Biochemist: Charged groups are costly to take out of water, while oily ones favor burial. This site, on the heavy metal transport/detoxification protein from Chlorobium, puts glutamates beside hydrophobic and aromatic side chains, so an antibody has to cope with both.

The target sequence: MQKEFVVTGMRCSSCENLVKEALEELYGVEEVRVSHSEGVVAVSYEPSMVSSAAMIAVIEEQGFKVVS

The starting antibody Fv: VH: QVQLLESGGKLVKPGGSLRLSCAASGFDISHKSMIWIRQAPGKGLEWISYIGSSDSDIIYADSLMGRFTISRDNAKNSLYLQMNSLRTEDTAVYYCARAQAVLLSPTISVQPIAHWGQGTLVTVSS VL: DIVMTQSPLSLPVTPGEPASISCRSSQSLLAYEDDNALEWYLQKPGQSPQLLIYLASKRASGVPDRFSGSGSGTDFTLKISRVEAEDAGVYYCMQSLQKPHTFGGGTKVEIK

Predicted starting complex, target first:
Amino acid sequence: MQKEFVVTGMRCSSCENLVKEALEELYGVEEVRVSHSEGVVAVSYEPSMVSSAAMIAVIEEQGFKVVS
Amino acid sequence: QVQLLESGGKLVKPGGSLRLSCAASGFDISHKSMIWIRQAPGKGLEWISYIGSSDSDIIYADSLMGRFTISRDNAKNSLYLQMNSLRTEDTAVYYCARAQAVLLSPTISVQPIAHWGQGTLVTVSS
Amino acid sequence: DIVMTQSPLSLPVTPGEPASISCRSSQSLLAYEDDNALEWYLQKPGQSPQLLIYLASKRASGVPDRFSGSGSGTDFTLKISRVEAEDAGVYYCMQSLQKPHTFGGGTKVEIK
Repeated sequence: MQKEFVVTGMRCSSCENLVKEALEELYGVEEVRVSHSEGVVAVSYEPSMVSSAAMIAVIEEQGFKVVS
Repeated sequence: QVQLLESGGKLVKPGGSLRLSCAASGFDISHKSMIWIRQAPGKGLEWISYIGSSDSDIIYADSLMGRFTISRDNAKNSLYLQMNSLRTEDTAVYYCARAQAVLLSPTISVQPIAHWGQGTLVTVSS
Repeated sequence: DIVMTQSPLSLPVTPGEPASISCRSSQSLLAYEDDNALEWYLQKPGQSPQLLIYLASKRASGVPDRFSGSGSGTDFTLKISRVEAEDAGVYYCMQSLQKPHTFGGGTKVEIK
């Protein structure tokens, strides 16, 4: 399944790596693509193993804000 | 695709030292929870060493008695196990593995072992 | 360390019949609410282990629904509703409540 989050506060490629690395630790997350210039986090995942709420929590733990 | 490939297993005499390597591909090993697990011939699985998202988050099974050291090299995308003062009891297949987190609450998680390497055989014999 | 005890040690099964494997822990594995920190792994002959079940009852990706896990606290069961030839191997439970994580001794499932 694919989900795209709109995320504010990411300003550089280091921010992209923080978000990507944190999401990759979640069981059920398969692929992560992050673009700070587009403000987007795209995740391929298994919905029976990980929820959107868990992914949002992980993104926000890095200091960024998920708006959708 | 996530892959883990162990290498360095060989015949070593008791008291010797050996360094195992685990080359990761399909993911960046930095800040990932990684595990060494061993299996003596004809025996069960033993969780022996862990390195968490922080390189200071390291745990060893008491059975190792301080003889082994886990580490990683992010530039080489590799995990290592330095084994010193080897004993015949250390004869085993050594697996490199990656754990991932299942969040139960903001502060509580469990870590199933999602990916396993093929293993490398270490034989400790006179 | 939490001691994990499996039974039986060996389980010969006729294809198509059910199988049941027991795992007991020396302490409760309840981690949060109703969630138990118990996993099941299968090691097929000549292969590395693979995750089957986590949180005592949840199937990992790609695991057939003939595998089911149950139990809570200190007593856990893995069931295979209709054993197939490819299910042969050694089944291990593991507690993931506290490090070091510890495995049970294994249950060898053999197809007769």

Structural biologist: All structures and binding effects here are predictions, and none is a measurement. Numbering is sequential along each chain, not by an antibody scheme. The target presents E21, E24, E25, A54 and V58 on helices, E30 on a strand, and L26, Y27, S48 and M49 on loops.

Biochemist: Trial 1 makes heavy D28->N and S33->K, both in CDR-H1. What happens?

Structural biologist: The variant is more likely to bind, by the model, and becomes the running best. Heavy D28 sits near the target's like-charged E21, whereas neutral N28 makes no lasting contact. Heavy K33 replaces serine's hydrogen bonds to the target's E25 with a salt bridge. Both edits plausibly suit an acidic surface, but their contributions can't be separated.

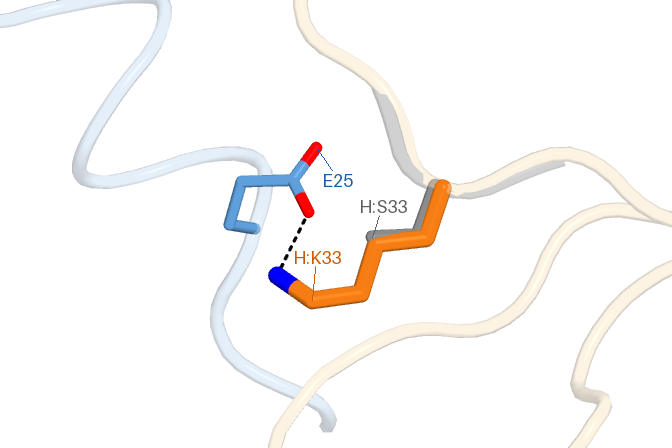
Heavy S33->K beside the target's E25, with the old side chain gray, the new one orange and target residues blue. In every panel, a dashed line is a polar contact in that particular model; the text follows the consensus of the predictions, so the two can differ.

Biochemist: What about heavy K32->R with K33->A, in the same loop?

Structural biologist: By the model, that pair is far less likely to bind, and is dropped. Heavy K32 and K33 form salt bridges with the target's E24 and E25, respectively, but the variant has no reliable placement. Alanine removes a charge and arginine reshapes one; either could matter.

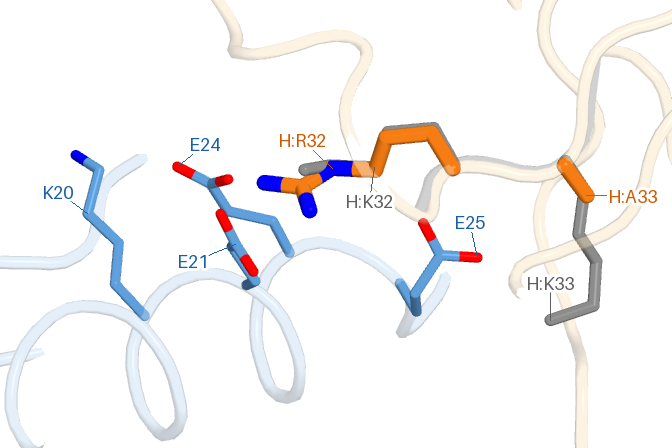
Heavy K32->R and K33->A laid onto the earlier pose, with the target's K20, E21, E24 and E25.

Biochemist: And heavy H31->N, just before those lysines?

Structural biologist: It is about as likely to bind as the running best, by the model, so H31 stays. Histidine only grazes the target's E21 and E25, while asparagine hydrogen-bonds to E21. That bond may simply replace one with water.

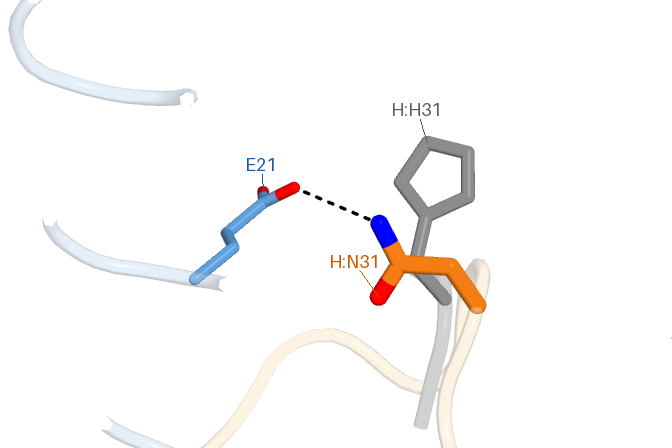
Heavy H31->N near the target's E21.

Biochemist: Trial 4 is heavy R98->S, at the base of CDR-H3.

Structural biologist: The model makes it much less likely to bind. Arginine hydrogen-bonds to the backbone of the target's E24, and with serine the model cannot settle on a complex. Serine is probably too short to reach, and brings no positive charge to the glutamates.

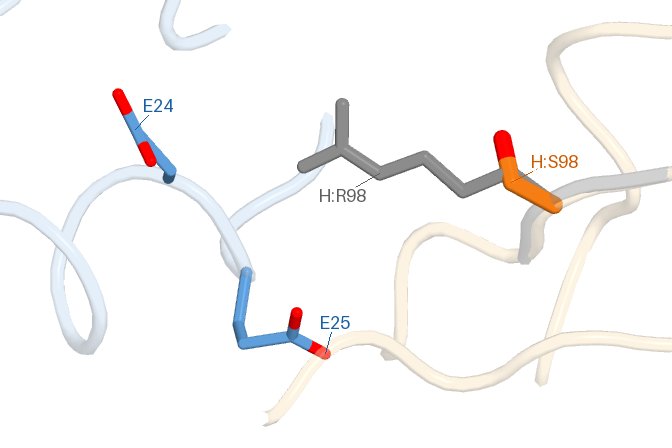
Heavy R98->S laid onto the earlier pose, with the target's E24 and E25.

Biochemist: How does heavy R98->L fare?

Structural biologist: It too is far less likely to bind, by the model, and R98 stays. Leucine's side chain cannot make that hydrogen bond, and the pose is again uncertain. Since neither a small polar residue nor a larger oily one substitutes, I infer that arginine's reach and charged tip matter.

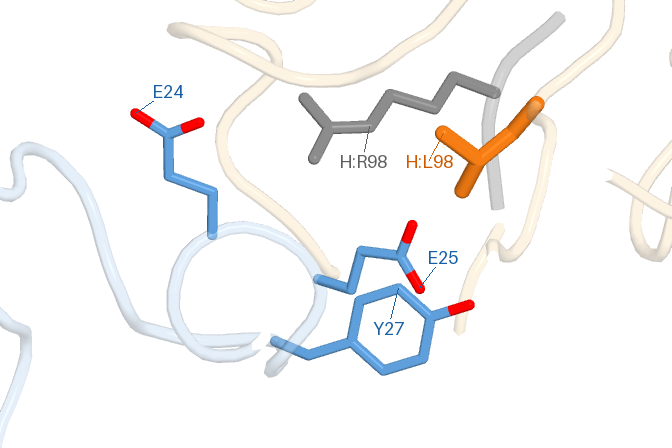
Heavy R98->L with the target's E24, E25 and Y27.

Biochemist: Back in CDR-H1, what does heavy K33->L do?

Structural biologist: The model rates it less likely to bind, so lysine remains. Leucine cannot form the salt bridge to the target's E25, and no dependable pose emerges. This edit stands alone, which supports a preference for positive charge over hydrophobic bulk here.

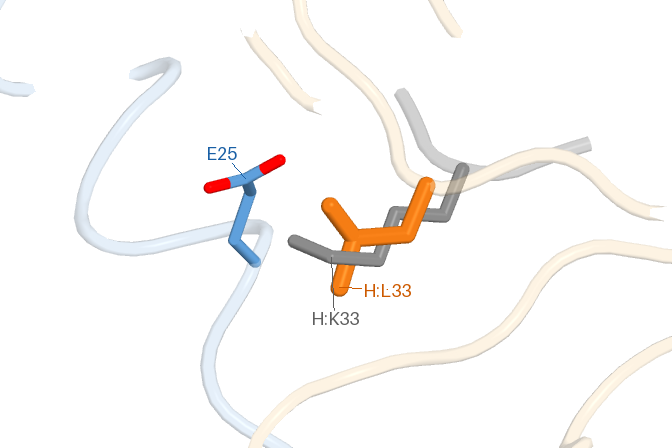
Heavy K33->L beside the target's E25.

Biochemist: Trial 7 puts heavy A101->P into CDR-H3.

Structural biologist: That design is much less likely to bind, by the model, and is set aside. The backbone of heavy A101 hydrogen-bonds to the backbone of the target's E25 and Y27, while the proline variant can't be placed with confidence. Proline lacks an amide hydrogen and restricts the backbone, so it probably disrupts that pairing.

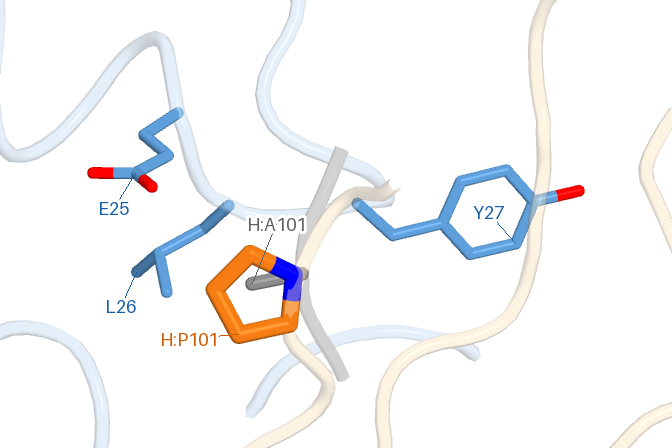
Heavy A101->P with the target's E25, L26 and Y27.

Biochemist: What comes of light S61->K, in CDR-L2?

Structural biologist: It is more likely to bind, by the model, and is carried forward. Serine has a backbone hydrogen bond to the target's Y27 and rests against M49. Lysine keeps both, adds a salt bridge to the target's E30 and lies against E46. Its length and charge seem to bring more acidic surface within reach. Heavy R98 also gains a salt bridge to the target's E25.

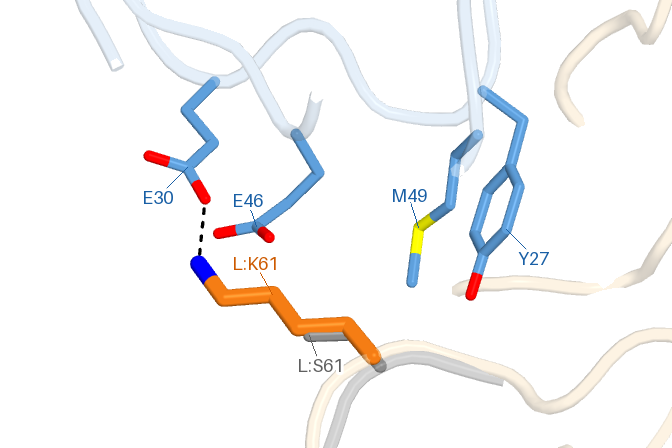
Light S61->K with the target's Y27, E30, E46 and M49.

Biochemist: And heavy A101->I?

Structural biologist: By the model, this variant is more likely to bind, making it the running best. Isoleucine preserves alanine's backbone hydrogen bonds and adds side-chain contact with the target's E25 and L26. The extra nonpolar burial may outweigh the loss of heavy K33's salt bridge in this structure.

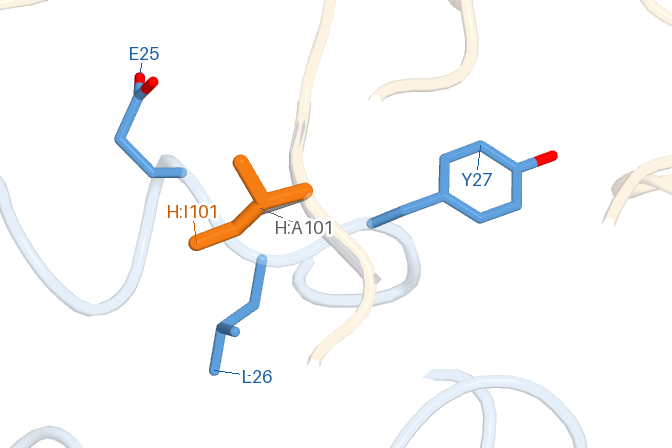
Heavy A101->I with the target's E25, L26 and Y27.

Biochemist: Trial 10 combines heavy S30->G in CDR-H1 with light Y54->Q in the framework.

Structural biologist: The combination is far less likely to bind, by the model, and neither edit is kept. Heavy S30 only skims the target's E21, while light Y54 lies against the target's Y27. The variant's pose is unresolved. Glutamine may cover the ring poorly, or glycine may loosen the loop.

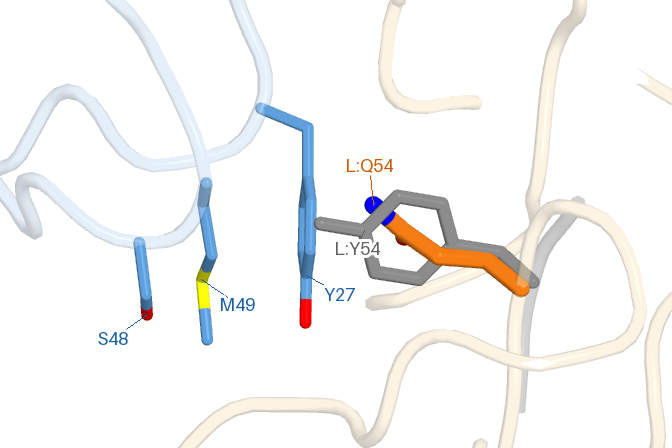
Light Y54->Q laid onto the earlier pose, with the target's Y27, S48 and M49.

Biochemist: What about heavy P112->V, further along CDR-H3?

Structural biologist: The model finds it more likely to bind, and valine joins the running best. Both residues sit against the target's Y27, so the local contact doesn't explain the gain. Elsewhere, heavy K33 recovers its salt bridge, heavy K32 meets the target's E24 and light K61 meets the target's E46. A less constrained loop may let the interface settle.

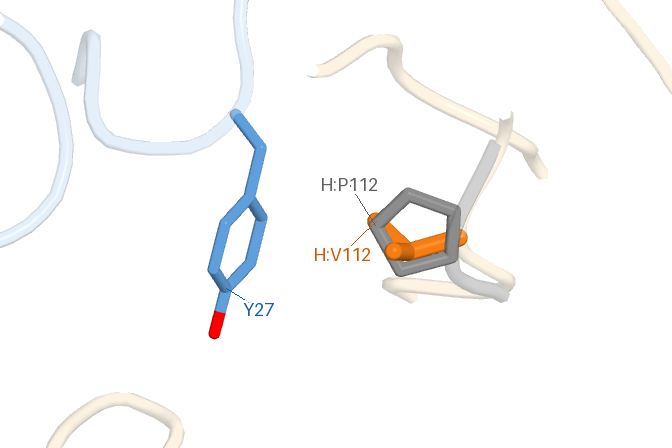
Heavy P112->V beside the target's Y27.

Biochemist: Trial 12 makes heavy V102->P and L103->G in CDR-H3, plus light Y54->T.

Structural biologist: Together they leave the design less likely to bind, by the model, and are discarded. Heavy V102 and light Y54 both cover the target's Y27; proline hardly reaches it, and threonine only brushes the target's M49. Heavy L103 contacts the target's L26 and A54, whereas glycine pairs with the backbone of M49 and S51. Heavy L104 also engages the target's S48 and M49, but these gains apparently don't repay the lost side-chain packing. No single edit can be blamed.

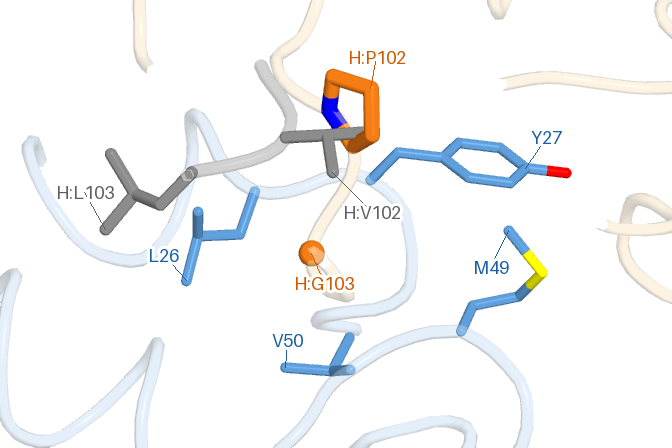
Heavy L103->G and V102->P, the old binder laid onto the new pose, with the target's L26, Y27, M49 and V50.

Biochemist: And light R59->H, in CDR-L2?

Structural biologist: The design is no more or less likely to bind, by the model, so R59 stays. Arginine has no persistent target contact, and histidine only just reaches the target's M49. The position looks peripheral.

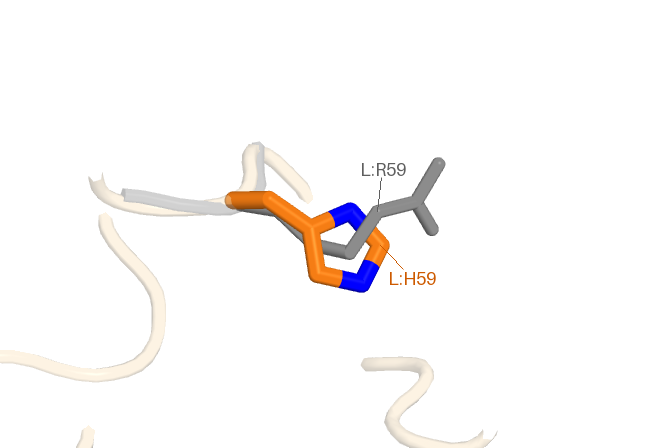
Light R59->H, with no target residue near enough to draw.

Biochemist: Trial 14 is heavy I101->N.

Structural biologist: With asparagine it is less likely to bind, by the model, and isoleucine is retained. The backbone hydrogen bonds survive, but the side-chain contact with the target's E25 and L26 goes. Taken with alanine and proline, this suggests the position needs an available backbone amide and benefits from nonpolar bulk.

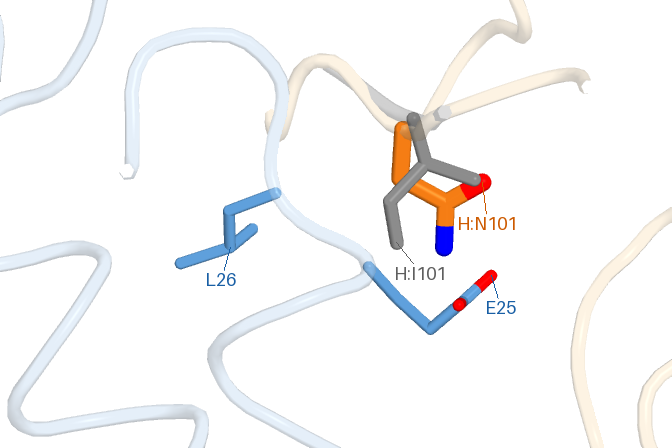
Heavy I101->N with the target's E25 and L26.

Biochemist: What does heavy Q100->M do next door?

Structural biologist: By the model, it is roughly as likely to bind, and the running best is unchanged. Glutamine hydrogen-bonds to the backbone of the target's E24 and L26 and lies against E25, L26 and Y27. Methionine keeps only the contact with E25 and Y27. Those hydrogen bonds seem replaceable, perhaps because burying a polar amide has its own cost.

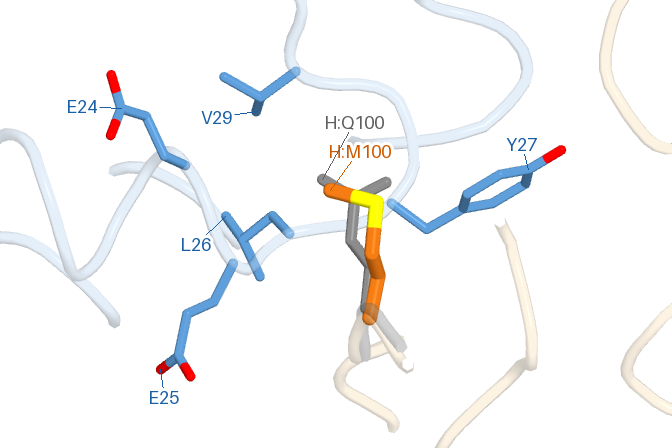
Heavy Q100->M with the target's E24, E25, L26, Y27 and V29.

Biochemist: Trial 16 combines heavy Q100->F, heavy L103->I and light Y54->V.

Structural biologist: This variant is more likely to bind, by the model, and all three edits go forward. Heavy F100 gives up glutamine's hydrogen bonds and lies against the target's E25 and Y27. Heavy I103 keeps leucine's contacts with the target's L26 and A54. Light V54 still meets the target's Y27 and adds M49, which light K58 now contacts too. Meanwhile, heavy K32 and R98 lose their hold on the target's E24. A better nonpolar fit may compensate, though no edit can take the credit alone.

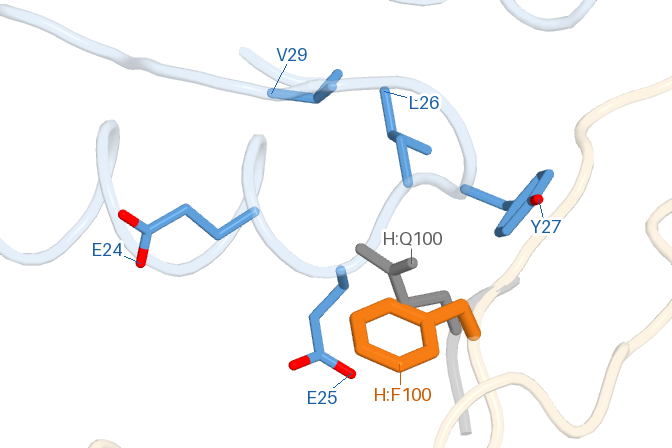
Heavy Q100->F with the target's E24, E25, L26, Y27 and V29.

Biochemist: How does light R59->H fare in this background?

Structural biologist: The model again finds it about equally likely to bind, and arginine remains. Either residue merely grazes the target's M49, which probably leaves little to gain or lose.

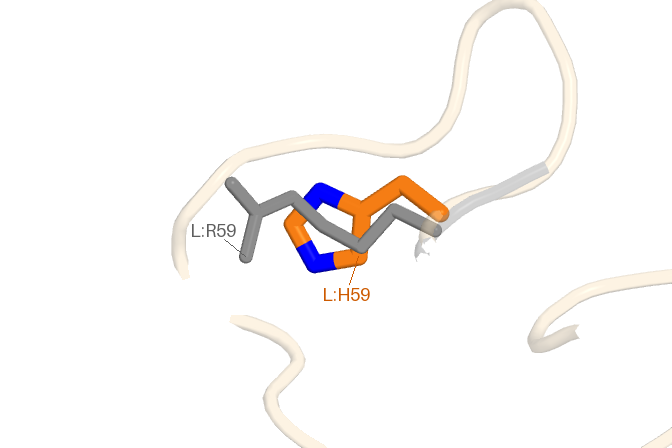
Light R59->H, without any target residue close enough to show.

Biochemist: Trial 18 makes heavy K33->H, heavy A99->Y in CDR-H3 and light A60->I in CDR-L2.

Structural biologist: That set is less likely to bind, by the model, and is not kept. Histidine, mostly uncharged, loses lysine's salt bridge to the target's E25, and heavy Y99 scarcely meets E25, just like alanine. Light I60 makes firmer contact with the target's Y27 than alanine does, but light K61 loses its hydrogen bond to Y27 and heavy F100 loses contact with E25. The missing charge fits the leucine result at heavy 33, though the added bulk could also contribute.

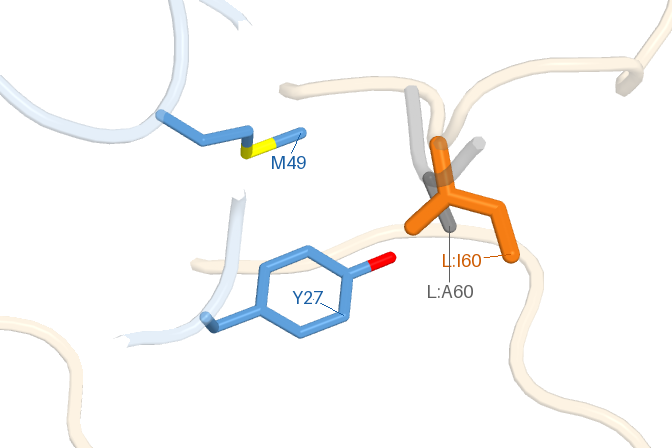
Light A60->I with the target's Y27 and M49.

Biochemist: Which design is best overall?

Structural biologist: The one from trial 16, which by the model is far more likely to bind than the start and has a confidently predicted interface. It carries heavy D28->N, S33->K, Q100->F, A101->I, L103->I and P112->V, with light Y54->V and S61->K.

Its sequence: VH: QVQLLESGGKLVKPGGSLRLSCAASGFNISHKKMIWIRQAPGKGLEWISYIGSSDSDIIYADSLMGRFTISRDNAKNSLYLQMNSLRTEDTAVYYCARAFIVILSPTISVQVIAHWGQGTLVTVSS VL: DIVMTQSPLSLPVTPGEPASISCRSSQSLLAYEDDNALEWYLQKPGQSPQLLIVLASKRAKGVPDRFSGSGSGTDFTLKISRVEAEDAGVYYCMQSLQKPHTFGGGTKVEIK

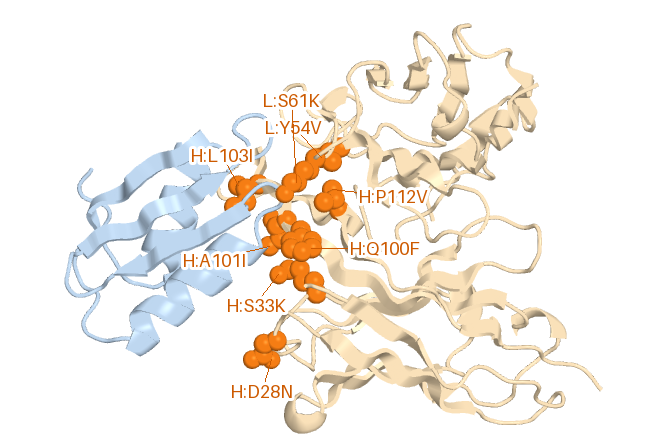
The whole final complex, with the target pale blue, the binder pale orange and side chains that differ from the start as orange spheres.

Biochemist: So what does this target want from a binder?

Structural biologist: The predictions favor positive charge around the target's E25, where heavy K33 and R98 form salt bridges and heavy K32 lies alongside. They favor a nonpolar surround for the target's Y27, built from heavy F100, V112 and A114 with light L51 and V54. Heavy 101 should pair its backbone with the target's E25 and Y27, preferably carrying a hydrophobic side chain like isoleucine. Heavy I103 covers the target's L26 and A54, and light V54 and K58 cover M49. Lysine is favored at light 61, although its final contact is the backbone hydrogen bond to the target's Y27, without the earlier salt bridge.

The predictions argue against removing the charge at heavy 33 or 98, and against proline or asparagine at heavy 101. More tentatively, since those edits come in groups, they disfavor an acid at heavy 28, glutamine or threonine at light 54, and giving up the side-chain packing at heavy 102 and 103.